User: Which surface of the host attachment protein from Gammaproteobacteria does this 68-residue minibinder cover?

Target: MNSAESLSQKSYWVVVADESRAIVYTRDTKRSSLSELFELENPVARQKTSSQISDRGGRSFDSHGQGRHTMTREKTDPKKHAAVAFAKEIAGKIAAAKHAGSCRDYSLVAAPRFLGVLRDALETAGHADALQTIDKDMVGQDTTAIETLLNKS

Starting binder: DDYAYYIFEFYLFIIFILYELVRRIVREYLRRGGDPERAYYFYYYMTDLLFELRLAIRRAYRRARRQQ

The predicted pose of the binder on its target:
């Protein structure tokens, strides 16, 4: 048994995430203890969006009905765009690890609204086959609580 | 065959590094008091670009494998 390669190539990943943060854990079996592999923070999610968008002043919804311009895409919902970007980053890391063999299979534990965004990004990346999906925000919880939740399912 | 696999893995590693670079740039810019709106757009557009690039590289890899 090659311990270093075994750890990197045979790990089950458990991705625990919300719109602001994701913590990726590994376990050797589907029921063993979780060990933290890495953590990602959404670098823009901590910003208060109302102050970023401004309470505004200048920008009402009407600007002029320029139907061909997609200005709404850039400014309509920055929280949604920030969440989509973060989900794509997470999905990319999972996809790379699956290709390299360091992620054997993965489970998702994510806040309800973010879970959908994350699954969409994973599906686009060609990896829609999570072992488990649990729609609870468990970011910041003790690994024992997360293990209990995973093992009940 | 093995050669194509290693080239694809190399590009995925580069993309991984670029994601980390984007995160570091955004974090440092904001830490220095930079405009949050610019940081948001930079993060969104760069992440989207890297995501699409990975999809394109994967398609090229799959095409190369089929020619074997």
């Amino acid at each position: 048994m090659n311990s270093a390669e075994s750890l990197s190539q045979k790990s089950y990943w458990v991705v625990v995430a919300d719109e602001s943060r994701a913590i990726v854990y590994t376990r050797d079996t589907k029921r063993s203890s979780l060990s933290e592999l890495f953590e990602l923070e959404n670098p823009v999610a901590r910003q208060k969006t109302s102050s970023q968008i401004s309470d505004r002043g200048g920008r009402s919804f009407d600007s002029h009905g320029q139907g061909r311009h997609t200005m709404t895409r850039e400014k309509t919902d920055p929280k949604k765009h920030a969440a989509v970007a973060f989900a794509k980053e997470i999905a990319g890391k999972i996809a790379a690890a699956k290709h390299a063999g360091s992620c054997r299979d993965y489970s998702l534990v994510a806040a309800p609204r973010f879970l959908g965004v994350l699954r969409d990004a994973l599906e686009t990346a060609g990896h829609a086959d999570a072992l488990q999906t649990i729609d609870k925000d468990m970011v910041g919880q003790d690994t024992t609580a997360i293990e209990t939740l995973l093992n009940k399912s | 065959d093995d050669y194509a696999y290693y080239i694809f893995e190399f590009y995925l590693f580069i993309i991984f590094i670029l994601y980390e670079l984007v995160r570091r740039i955004v974090r440092e810019y904001l830490r220095r008091g930079g405009d949050p709106e610019r940081a948001y757009y930079f993060y969104y557009y760069m992440t989207d670009l890297l995501f699409e690039l990975r999809l394109a590289i994967r398609r090229a890899y799959r095409r190369a494998r089929r020619q074997q």

Expert: Its two helices cover the target helix bearing Ala85, Lys88, Glu89, Lys93 and His99, plus neighbouring patches around Pro43 and Ala125. All structures and outcomes here are computed predictions, not measurements.

User: Is the E9Y mutant a stronger or weaker binder than its parent, the starting design?

Expert: Much weaker, by prediction. Binder Glu9 only grazes target His99, and the mutant cannot be placed reliably, so contacts don't explain the drop.

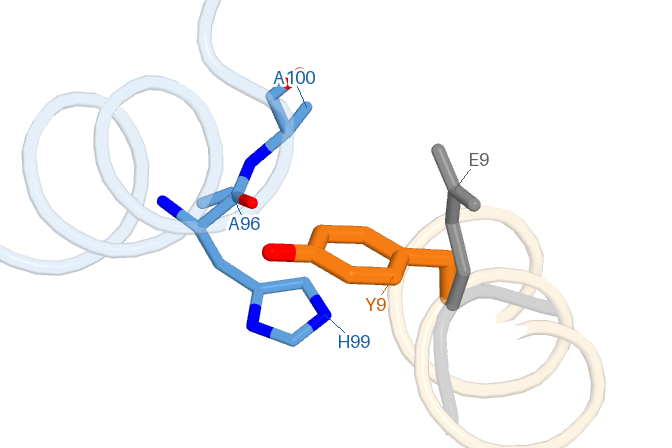
E9Y overlaid on the parent's pose, with the old side chain gray, the new orange, and target Ala96, His99 and Ala100 blue. In every panel, a dashed line is a polar contact in that particular model; only those that persist from model to model count as bonds in the text.

User: True or false: F51Y/Y61I changes binding very little.

Expert: False; predicted binding deteriorates sharply, leaving no dependable pose. Binder Phe51 rests against target Lys88, Ala121, Thr124 and Ala125, while Tyr61 skims His99. A hydroxyl may suit that largely nonpolar patch poorly, but either change could be responsible.

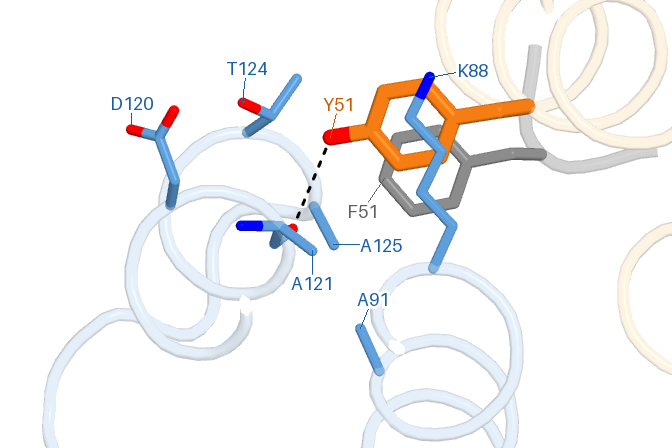
F51Y beside target Lys88, Ala121, Thr124 and Ala125.

User: Would you expect F8Y to help the binder engage the target?

Expert: Yes, it should help, and this mutant becomes the parent. Both rings lie against target His99, so the contacts leave the hydroxyl's benefit unexplained.

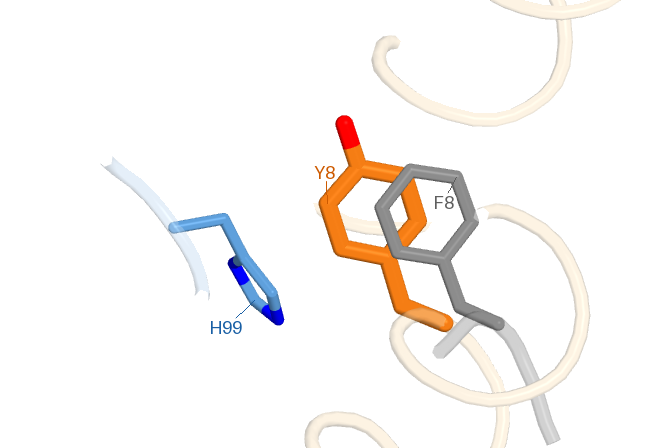
F8Y beside target His99.

User: Would you expect Y8P to loosen the binder's hold?

Expert: Yes, the modelled hold loosens greatly. Binder positions 5, 8 and 61 all stop packing against target His99, although Arg58 gains a hydrogen bond to target Ala125. Proline probably distorts the first helix as well as removing a ring.

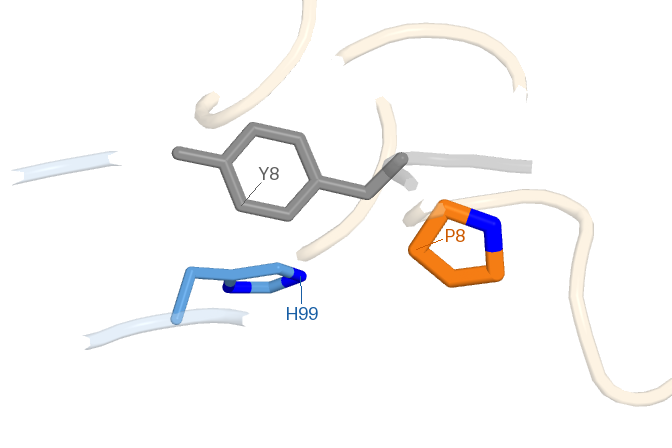
Y8P beside target His99.

User: Which direction does affinity move with E20R/Y41K?

Expert: Steeply downward in the prediction, with no trustworthy pose. In the parent, Glu20 forms a salt bridge with target Lys93, and Tyr41 touches target His81. Charge repulsion from Lys93 or loss of the ring could each contribute.

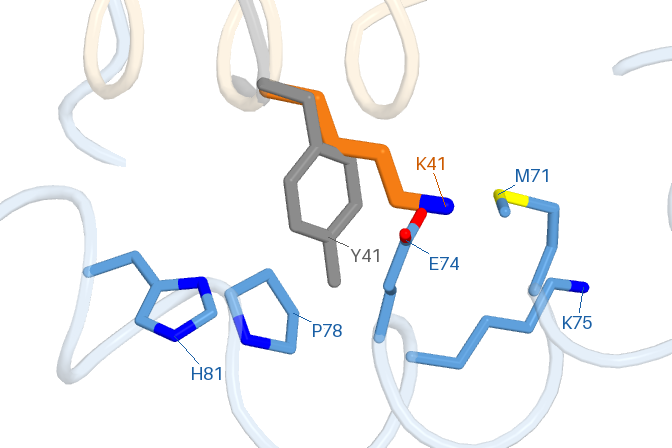
Y41K overlaid on the parent's pose, near target Glu74, Lys75, Pro78 and His81.

User: Say whether R23Y hurts or helps binding.

Expert: It hurts predicted binding. Binder Arg23 pairs with target Glu89, touches Leu40 and hydrogen-bonds to the Glu41 backbone. Tyrosine bonds to Glu41 and touches Pro43, but cannot replace the salt bridge, which may be the cost. Binder Glu20 also loses its bridge to Lys93.

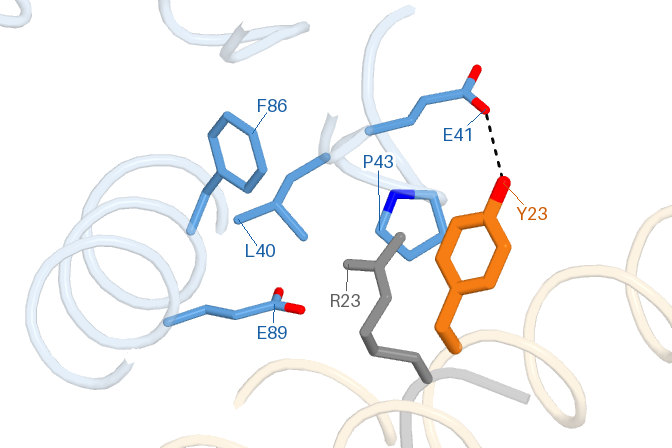
R23Y among target Leu40, Glu41, Pro43 and Glu89.

User: Is D48K/R54H stronger or weaker than the parent?

Expert: It is predicted to be far weaker, and it sits differently. Binder Asp48 pairs with target Lys88, whereas Lys48 pairs with Glu89 and bonds to the Glu41 backbone. Binder position 54 loses its faint contacts. The charge reversal is a plausible cause, though it isn't tested alone.

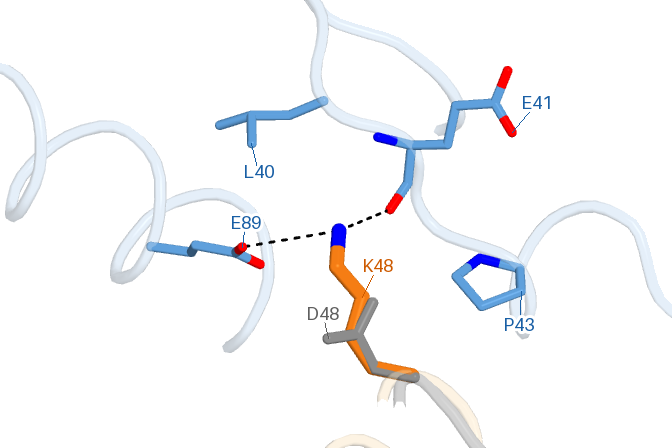
D48K with the parent overlaid on the new pose, near target Leu40, Glu41, Pro43 and Glu89.

User: True or false: E9Y/F16N makes little difference to binding.

Expert: False; computed binding improves, and both changes carry forward. Binder Glu9 now lies against target His99, and tyrosine extends that contact to Ala100. Asn16, like Phe16, only brushes target Lys93. Binder Tyr5 gains a backbone hydrogen bond to His99, while Glu20 loses its salt bridge. Since E9Y alone fares badly in the starting design, its effect apparently depends on Tyr8, Asn16 or both.

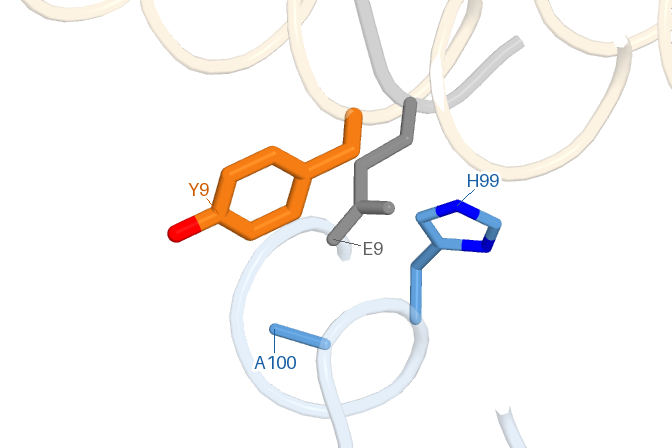
E9Y beside target His99 and Ala100.

User: Should F51E help the binder engage?

Expert: No, it should hinder engagement severely, and no reliable pose emerges. Binder Phe51 covers target Lys88, Thr124 and Ala125. A carboxylate is probably costly to bury there, even near a lysine.

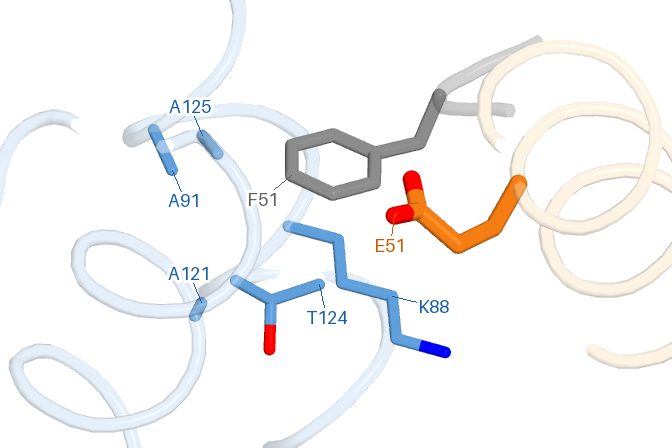
F51E near target Lys88, Ala121, Thr124 and Ala125.

User: Would Y43M loosen the hold?

Expert: Yes, the predicted hold is much looser. Binder Tyr43 spans target Pro43, Val44, Ala85 and Phe86 and hydrogen-bonds to Glu89. Methionine keeps only Pro43, suggesting that this site needs a broad ring with a polar tip.

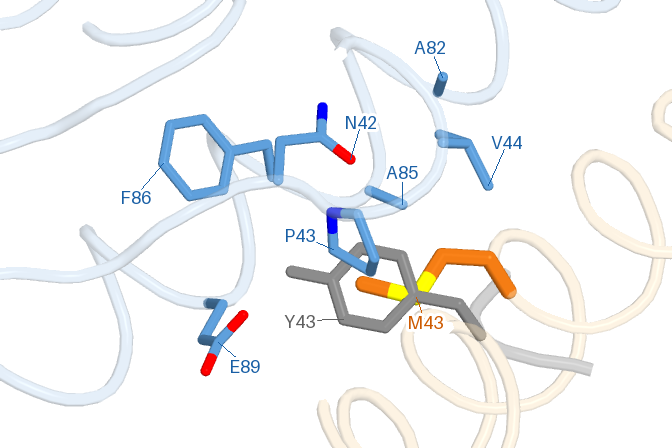
Y43M among target Pro43, Val44, Ala85, Phe86 and Glu89.

User: Which way does affinity go with Y9R?

Expert: Predicted affinity falls a long way. Arginine touches target Ala100 and bonds to its backbone, but gives up tyrosine's contact with His99. Binder Tyr5 also loses a hydrogen bond to that histidine, so poorer coverage of His99 may be the reason.

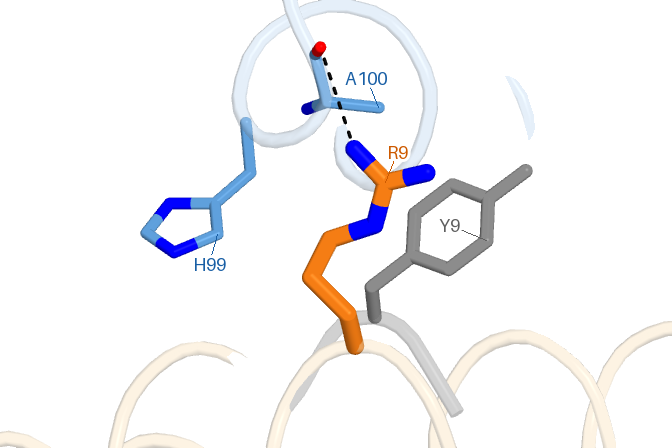
Y9R beside target His99 and Ala100.

User: Does E20D/R54L hurt or help?

Expert: It helps modelled binding, giving a new parent. Binder Asp20 restores the salt bridge to target Lys93, despite lying near the like-charged Glu89. Position 54 trades packing against target Ala95 for glancing contacts with Gly92 and Ala125. Binder Asn16 and Arg58 gain hydrogen bonds to the backbones of Gly92 and Ala125, respectively. Neither change can be credited alone.

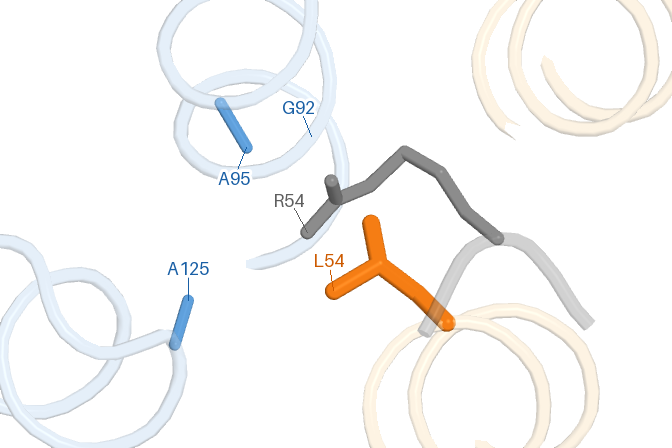
R54L near target Gly92, Ala95 and Ala125.

User: Is L12N/Y45F a stronger or weaker binder than the parent?

Expert: Weaker, as computed. Binder Leu12 touches target Ala96 and His99, while asparagine keeps only Ala96. Binder position 45 makes no lasting contact with either ring, so losing leucine is the likelier, though unproven, cause.

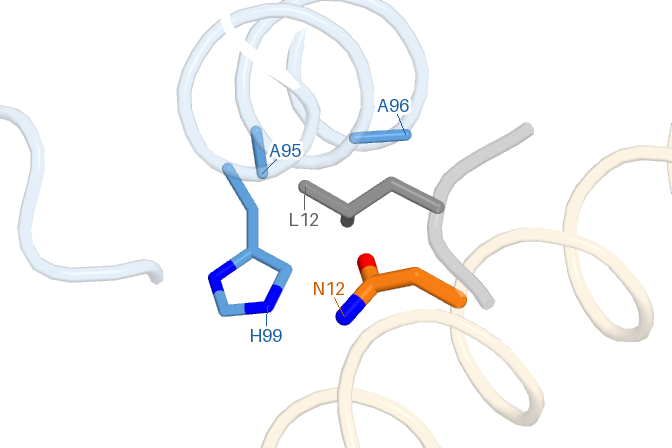
L12N near target Ala95, Ala96 and His99.

User: True or false: V26T changes binding very little.

Expert: False; predicted binding improves, and the change is kept. Valine and the similarly shaped but more polar threonine both sit against target Pro43, so the contacts don't reveal why.

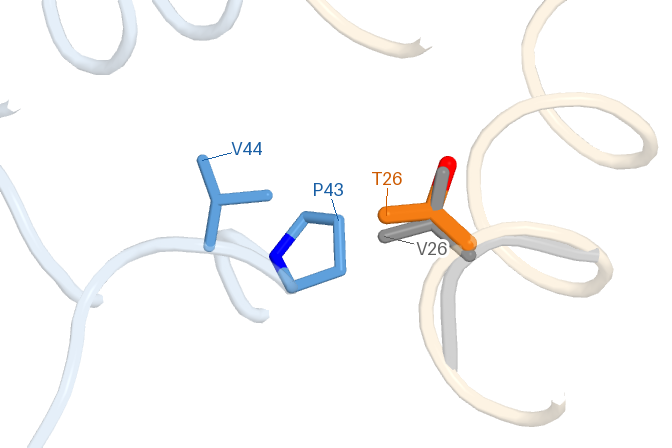
V26T beside target Pro43 and Val44.

User: Would you expect P36R to help engagement?

Expert: No, modelled engagement seems unaffected, so the parent stays. Binder Pro36 has no stable contact. Arginine reaches target Thr49 but also nears the positive Arg46, and those effects may cancel.

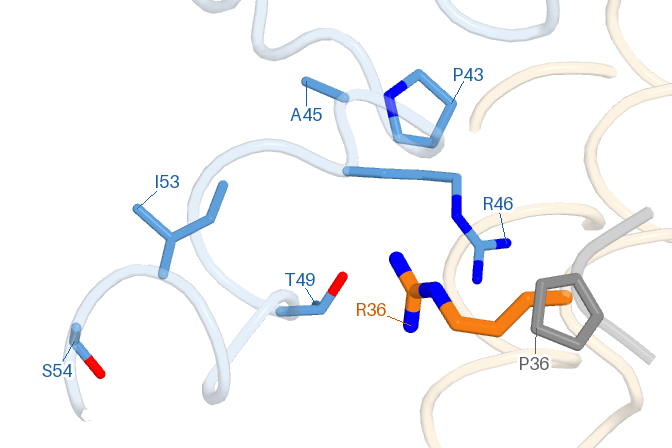
P36R near target Arg46 and Thr49.

User: Would R58F loosen the hold?

Expert: Yes, it is expected to loosen greatly. Binder Arg58 touches target Ala125 and hydrogen-bonds to its backbone. Phenylalanine instead lies against target Ala95 and His99, while binder Tyr5 loses its packing and hydrogen bonds with His99. The new contacts apparently cannot repay those losses.

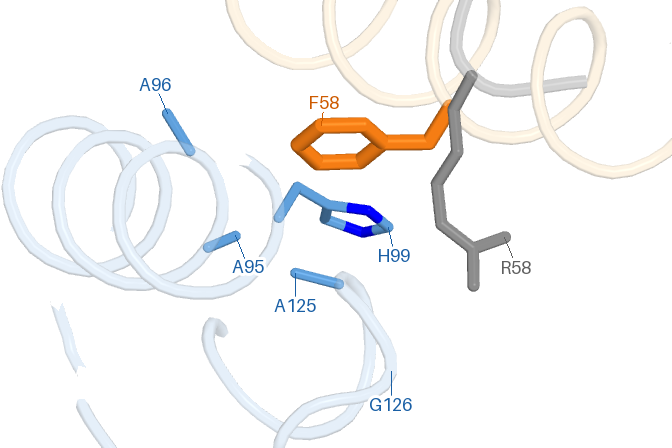
R58F near target Ala95, His99 and Ala125.

User: Which design comes out best, and what does this target want?

Expert: The best carries F8Y/E9Y/F16N/E20D/V26T/R54L and is predicted to bind far better than the start.

Its sequence: DDYAYYIYYFYLFIINILYDLVRRITREYLRRGGDPERAYYFYYYMTDLLFELLLAIRRAYRRARRQQ

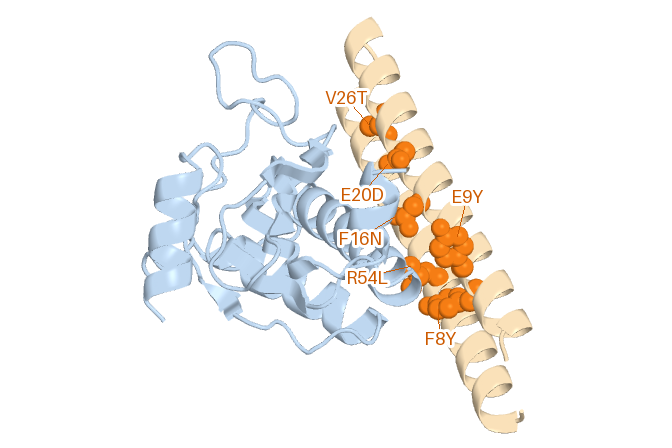
The final complex, with the target pale blue, the binder pale orange and side chains that differ from the start as orange spheres.

The predictions favor surrounding target His99 with rings and nonpolar side chains: binder Tyr5, Tyr8, Leu12, Tyr61 and, in this background, Tyr9. They favor binder Phe51 on the patch around target Ala125, Tyr43 spanning target Pro43 and Glu89, and threonine over valine at binder position 26.

Around those contacts, they favor complementary charges, with binder Asp20, Arg23 and Asp48 facing target Lys93, Glu89 and Lys88, respectively. Binder Asn16 and Arg58 add hydrogen bonds to the target's backbone.

They argue against proline at binder position 8, arginine at 9, a negative charge at 51, losing the ring at 43, and replacing Arg23 or Arg58 with aromatics. Charge reversals at 20 and 48 and a polar residue at 12 also look risky, though that evidence comes only from paired changes.